The target is a tail fiber assembly protein from Pantoea.

Target sequence: MAKFYSATTGGFYSSEIHGNDMPEDVVSITDDAWQKLCDGQAAGKIITATATGKPRLSDPPALTEQELIVQAEDKKNALRADADYIIQPLQDAEDEDIATESEKALLSQWKVYRVQLSRVDTSAPSDIVWPQMPE

Starting minibinder sequence: SKKPKLSLEDRFEIRRLLEKLKESEKKKDISQEDFKHAYEIIQIFRKKGLEKEAKELFEIYMEIQIAIGDKLYKLFNEFIKLTEKIKKENQ

Backbone model:
């Protein structure tokens, strides 16, 4: 499928799908270029346009301190929810006296992890050392 | 033998992202935030060495960006299903 990039919209297009509904400034791109762009995006780069309208990889803009704090808070909340998800059935098994020894050990490890998470201070996001999730 | 390529943490993150995509597809309310979540899934697979799988998802992701109407929702569902398959095969 022939692929195209528009510097104006920042979007990708296909003549098979869009026909004449592509921006006037599209340039063709090869499958190799697509692979390189995909690899760069997966590594955290962004796609920007060159002066001639071709796509290139660039470093993303730096996040503000407030954006970094929100990002850290979101991560902390997500990790706590994961811990709660694991802990709940293990706790139920222990409460009903049917937990296996391996389940009891996992419960203890996950509870320690959840305590460590609660102590993470997200107000200095560059200084965070995230606790290691139990295996 | 080798550890699975997706850690438990990876599987939780993918599950959370998938749930957001599924809700948007169910509502037929696809936005730029959904594209970000789909791309985050691709980044996880690529970082974990699942290059072929990440490439397959990225090709769907690019089609999603240019699709309209029912095609958009169909492609989003394909992305979700392929992600679930890759996650299952690598945990």

All structures here are computed rather than measured, so every effect on binding is a prediction.

## Round 1

Arginine in place of binder Lys3, with leucine in place of Met62, leaves predicted binding essentially unchanged, and neither is kept. Position 3 lies in a loop and makes no steady target contact with either side chain. In helix 3, leucine rests against target Trp34 as methionine does, suggesting that either nonpolar residue serves.

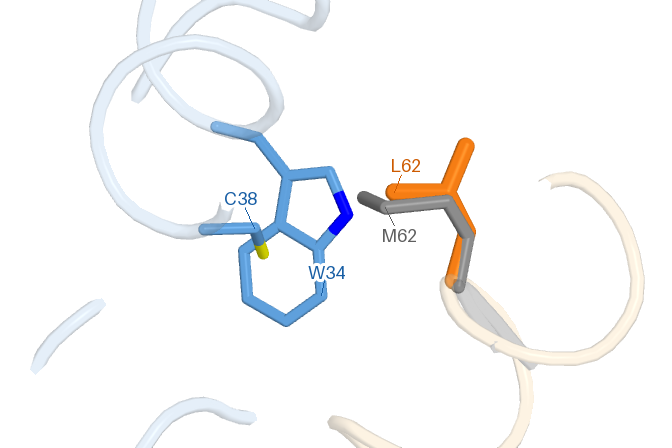
Leucine in place of Met62 near target Trp34 and Cys38, with the old binder overlaid on the new pose (old side chain gray, new orange, target residues blue). Only one of the repeated predictions is pictured each time, with dashes for its possible hydrogen bonds; the text follows the consensus of the predictions, so the two can differ.

## Round 2

Alanine in place of binder Leu8, with aspartate in place of Glu9, is computed to be unfavorable. In the starting design, these helix 1 residues both lie against target Met133, and Leu8 also meets target Trp110. Shortening them may uncover this hydrophobic patch, but the variant cannot be placed reliably and the two effects cannot be separated.

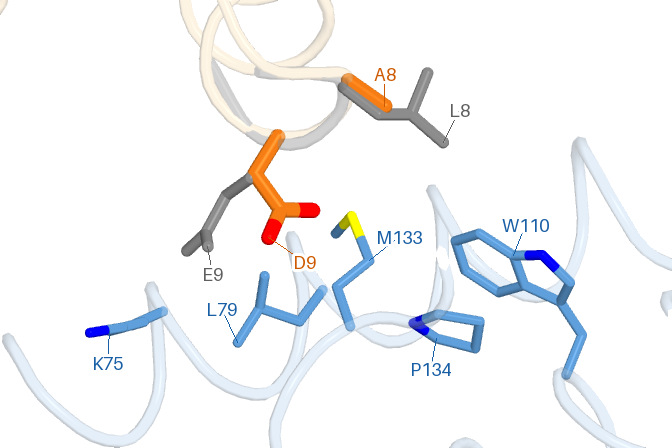
Alanine and aspartate in place of Leu8 and Glu9, overlaid on the earlier pose near target Trp110 and Met133.

## Round 3

Phenylalanine in place of binder Leu8 gives a predicted loss. Leucine's contacts with target Trp110 and Met133 give way to an uncertain binding arrangement. Since both side chains are hydrophobic, the rigid ring may simply be the wrong size or shape. Leu8 stays.

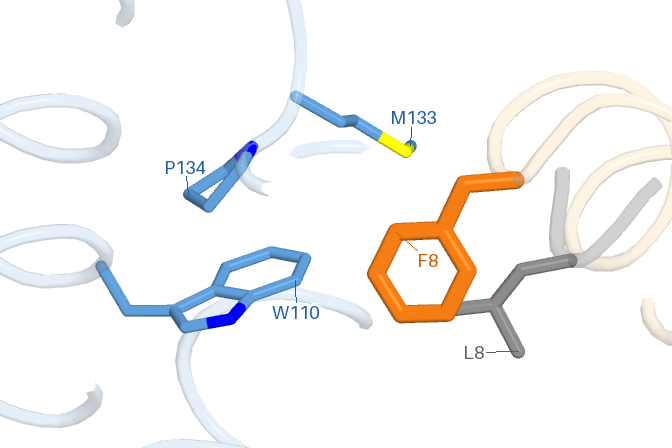
Phenylalanine in place of Leu8, beside target Trp110, Met133 and Pro134.

## Round 4

Tyrosine in place of binder Arg46 and lysine in place of Glu51 are together computed to be unfavorable, and both are dropped. Arg46, in helix 2, only grazes target Gln35 and Ala42, while Glu51, in helix 3, has no lasting contact. The variant has no dependable pose, and such sparse contacts do not explain the result.

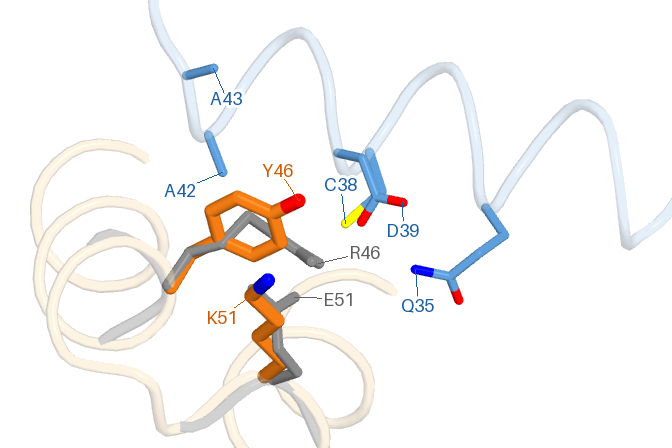
Tyrosine and lysine in place of Arg46 and Glu51, overlaid on the earlier pose with target Gln35, Asp39 and Ala42.

## Round 5

With glutamine in place of binder Phe12 and glycine in place of Arg46, the result is a predicted loss. The helix 1 phenylalanine covers target Asp82, Tyr85, Ile86 and Met133, whereas the variant's placement is uncertain. A polar amide may suit this largely hydrophobic surface poorly, and glycine may weaken helix 2. The starting sequence remains the best design so far.

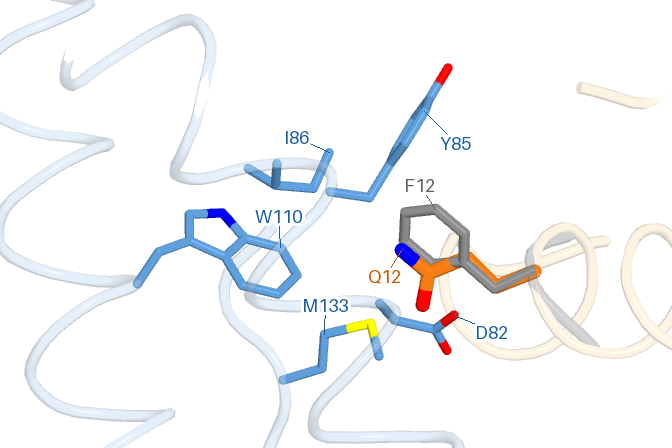
Glutamine in place of Phe12, overlaid on the earlier pose near target Asp82, Tyr85, Ile86 and Met133.

## Round 6

Serine in place of binder Gln65, with leucine in place of Ile66, is computed to be favorable. Both sit in helix 3. Gln65 merely brushes target Phe12, whereas serine hydrogen-bonds to target Trp34. Leucine retains isoleucine's contacts with target Phe12, Tyr13 and Ile17 and adds Lys3 and Trp34, but gives up His18, including a backbone hydrogen bond. Binder Phe58 also gains contact with target Asp39.

The new hydrogen bond and a better fit against the aromatic residues could each contribute. Both substitutions are carried forward.

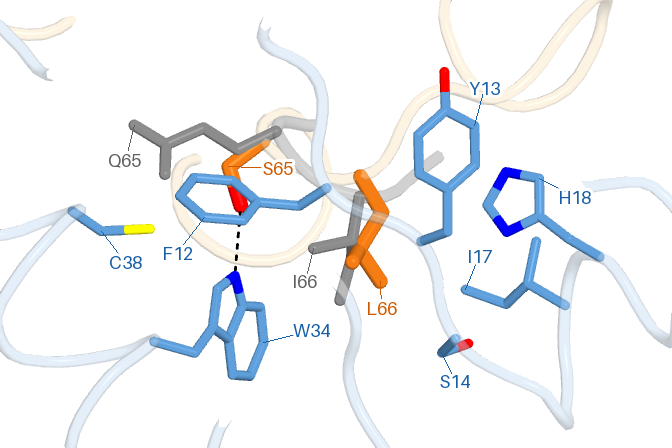
Serine and leucine in place of Gln65 and Ile66 near target Phe12, Tyr13 and Trp34, with the old binder overlaid on the new pose.

## Round 7

Leucine in place of both binder Phe12 and Tyr39 brings a large predicted gain. Leu12 meets the same target residues as phenylalanine: Asp82, Tyr85, Ile86 and Met133. In helix 2, Tyr39 touches target Ala42 in the best design so far, and leucine reaches Gln41 as well. The smaller aliphatic side chains may settle more closely, although these modest contact changes hardly explain the size of the effect or show which matters more. Both are kept.

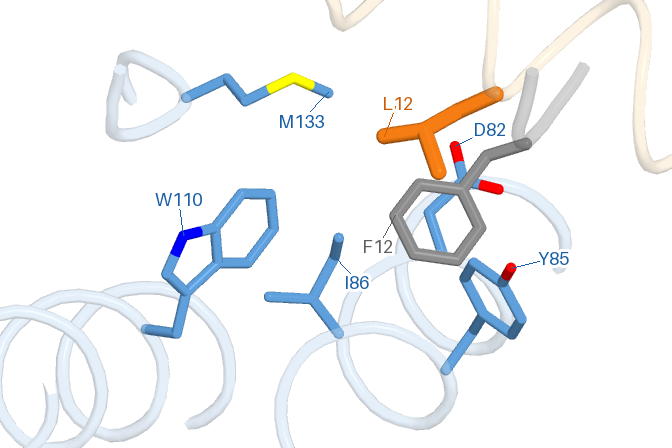
Leucine in place of Phe12, among target Asp82, Tyr85, Ile86 and Met133.

## Round 8

Arginine in place of binder Gln43 is computed to be neutral. This helix 2 glutamine hydrogen-bonds to the backbone of target Gln41 and lies against Ala42, while arginine only skims target Ala42, Ala43 and Gly44. Binder Phe58 also trades target Ala42 for Gln35. The hydrogen bond appears dispensable here, but Gln43 is retained.

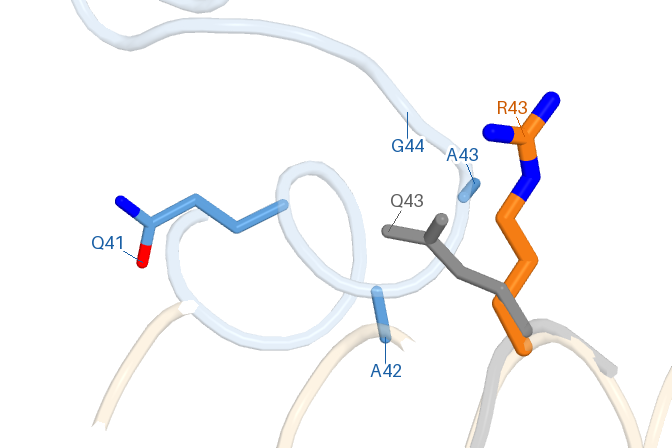
Arginine in place of Gln43, beside target Gln41, Ala42, Ala43 and Gly44.

## Round 9

Threonine in place of binder Ser65 produces no appreciable predicted change. It preserves the hydrogen bond to target Trp34 and adds contact with target Phe12, presumably through its extra methyl group. Either small hydroxyl side chain seems adequate, and serine stays.

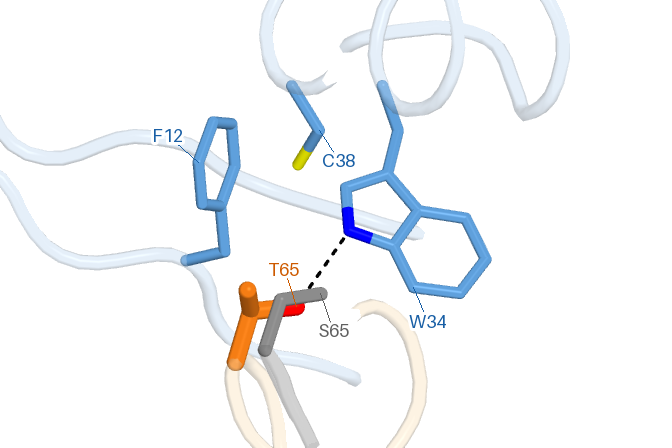
Threonine in place of Ser65, near target Phe12, Trp34 and Cys38.

## Round 10

Glutamine in place of binder Leu39 is computed to be strongly unfavorable. It still touches target Gln41 and Ala42, but binder Gln43 loses its hydrogen bond to the target Gln41 backbone. Round 8 tolerates losing that bond, so a likelier cause is the cost of partly burying an amide where a nonpolar side chain fits. Leucine is retained.

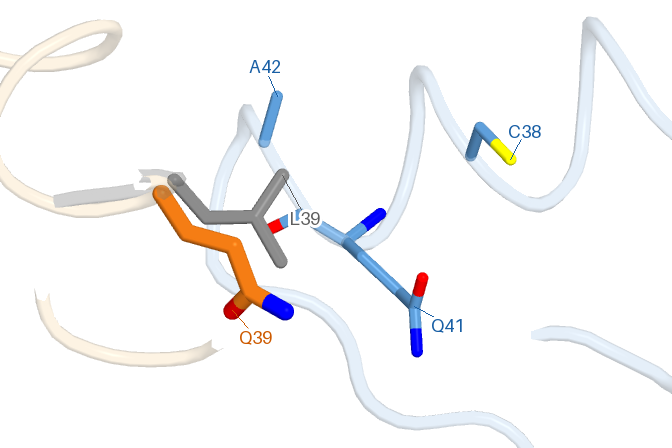
Glutamine in place of Leu39, next to target Cys38, Gln41 and Ala42.

## Round 11

Threonine in place of binder Phe58 yields a predicted gain and is carried forward. The helix 3 phenylalanine spans target Cys38, Asp39 and Ala42, of which threonine keeps only Ala42. Meanwhile, binder Ile42, Gln43 and Arg46 gain contact with target Ala42, Gly44 and Ala43, respectively. Binder Leu39 loses touch with target Ala42, and the salt bridge between binder Arg46 and target Asp39 disappears. Removing the bulky ring may let helix 2 settle against these small target residues, outweighing what is lost.

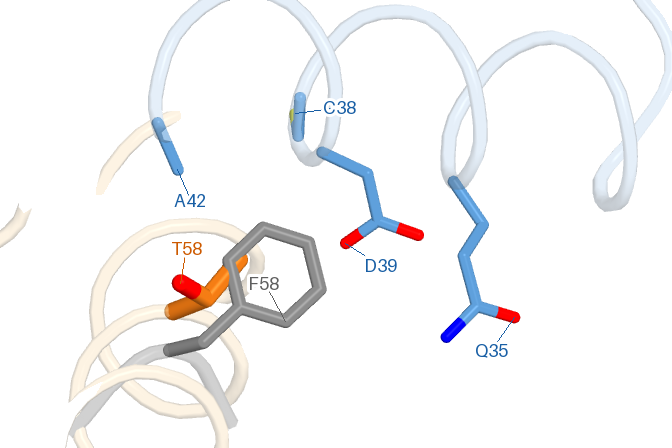
Threonine in place of Phe58, facing target Cys38, Asp39 and Ala42.

## Round 12

A large predicted loss follows from alanine in place of binder Leu12. Leucine covers target Asp82, Tyr85, Ile86 and Met133, but alanine scarcely reaches Asp82. Its neighbors also let go: binder Leu8, Glu9 and Arg15 lose target Trp110, Met133 and Tyr85, respectively. A new salt bridge from binder Arg15 to target Asp82 does not compensate. Leu12 appears to anchor this stretch of helix 1 and is kept.

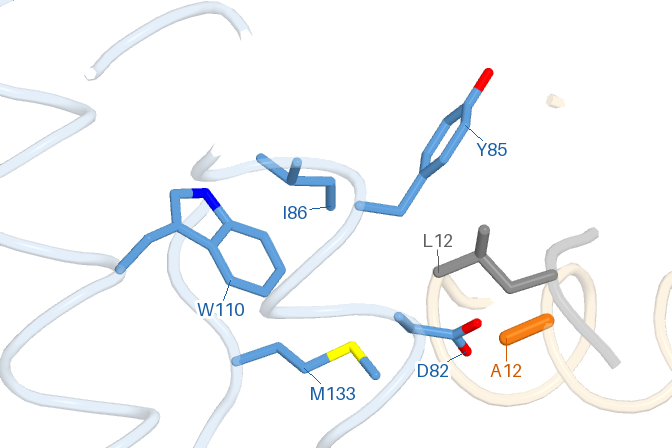
Alanine in place of Leu12, opposite target Asp82, Tyr85, Ile86 and Met133.

## Round 13

Glutamine in place of binder Leu39, with tyrosine in place of Leu66, is computed to be strongly unfavorable, and neither is adopted. Position 39 now makes only glancing contact with target Gln41. Leu66 lies among target Lys3, Phe12, Tyr13, Ser14 and Trp34, whereas tyrosine holds only Tyr13.

The binder shifts: its Met62 gains target Phe12, its Tyr61 leaves target Cys38, and its Gln43 loses target Gly44 and the Gln41 backbone bond. Tyrosine may be too bulky, but Gln39 alone gives a large predicted loss in round 10, so tyrosine's share is unknown.

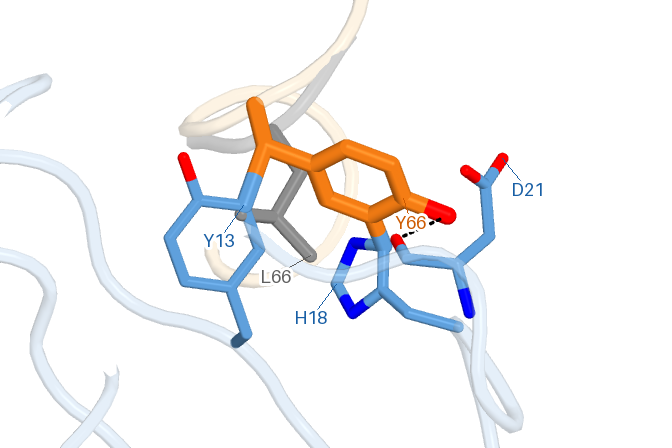
Tyrosine in place of Leu66 near target Tyr13, His18 and Asp21, with the old binder overlaid on the new pose.

## Round 14

Serine in place of binder Thr58, with tryptophan in place of Met62, makes little predicted difference. Serine loosens the contact with target Ala42. Tryptophan retains methionine's contacts with target Trp34, Gln35 and Cys38 and adds a hydrogen bond to Asp39. Binder Leu39 regains target Ala42 as binder Arg46 loses it, and binder Ser65 leaves target Phe12. These changes may offset one another, and the pair is not kept.

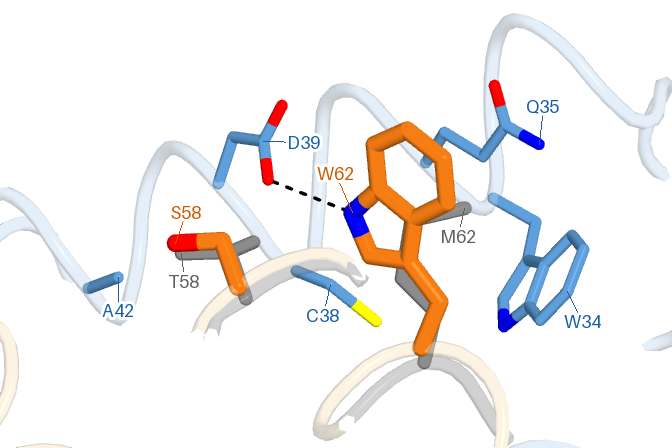
Serine and tryptophan in place of Thr58 and Met62, near target Trp34, Cys38, Asp39 and Ala42.

## Round 15

Glycine in place of binder Glu9 is computed to have little effect and is not adopted. The contact with target Met133 nearly vanishes, so it probably contributes little. This points toward Ala8 as the cause of the predicted loss in round 2, although that round tests a different background.

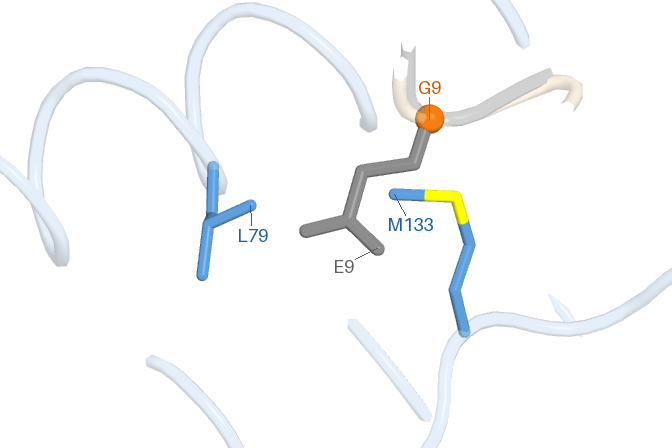
Glycine in place of Glu9, near target Leu79 and Met133.

## Round 16

Alanine in place of binder Ile68 is neither a predicted gain nor a loss. This loop isoleucine rests on target Ile17, while alanine only brushes target Ile17 and His18. The hydrophobic contact seems peripheral, and Ile68 stays.

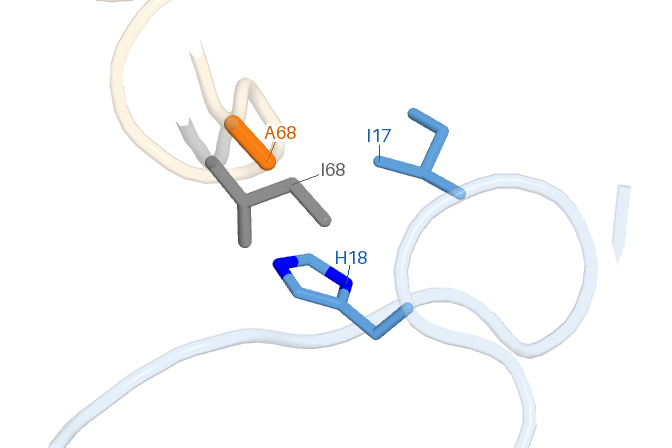
Alanine in place of Ile68, beside target Ile17 and His18.

## Round 17

Glutamine in place of binder Leu12, with arginine in place of Leu66, gives a large predicted loss and is discarded. Leu12 normally covers the target patch around Tyr85 and Ile86, and Leu66 the patch around Phe12, Tyr13 and Trp34. The variant has no reliable pose. Polar or charged groups probably suit these surfaces poorly, though their separate effects are unresolved.

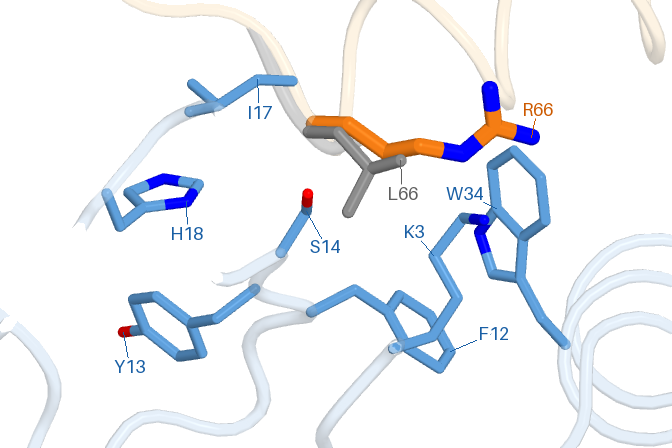
Arginine in place of Leu66, overlaid on the earlier pose with target Phe12, Tyr13, Ser14 and Trp34.

## Final design

The best design overall comes from round 11 and differs from the start at Leu12, Leu39, Thr58, Ser65 and Leu66. It represents a large predicted gain, with a confidently modeled interface.

Final sequence: SKKPKLSLEDRLEIRRLLEKLKESEKKKDISQEDFKHALEIIQIFRKKGLEKEAKELTEIYMEISLAIGDKLYKLFNEFIKLTEKIKKENQ

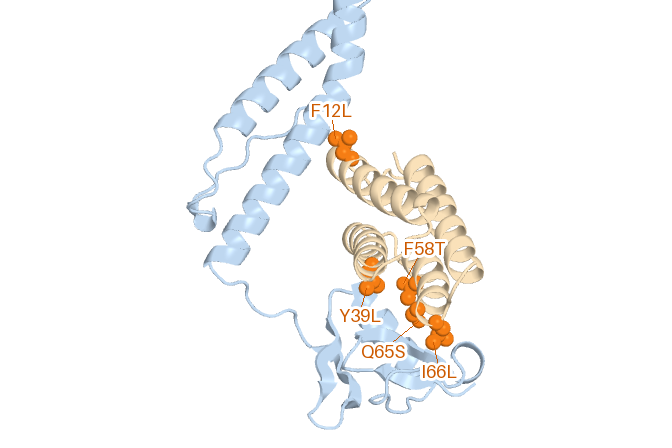
The whole final complex, with the target pale blue, the binder pale orange and side chains that differ from the start as orange spheres.

## What the predictions favor

On binder helix 1, the predictions favor leucine at position 8 against target Trp110 and Met133, and at position 12 against target Tyr85, Ile86 and Met133. Phenylalanine at 8 and alanine at 12 are each unfavorable alone, and both variants containing Gln12 also fare poorly. Alongside these leucines, binder Arg15 rests on target Tyr85 and binder Arg16 forms a salt bridge with target Asp82, though neither is tested.

On helix 2, they favor leucine at position 39 beside target Gln41 and strongly disfavor glutamine there. On helix 3, they favor the compact threonine over phenylalanine at 58, facing target Ala42. They also favor a small hydroxyl side chain at 65, hydrogen-bonded to target Trp34, together with leucine at 66 against the target's aromatic residues. Tyrosine and arginine at 66 appear only in unfavorable pairs, so the case against them is less certain.

Binder positions 9, 43, 62 and 68 tolerate the alternatives seen in the neutral rounds. Overall, the predictions favor medium-sized aliphatic side chains at the main anchors, and an added hydrogen bond or salt bridge does not by itself ensure a gain.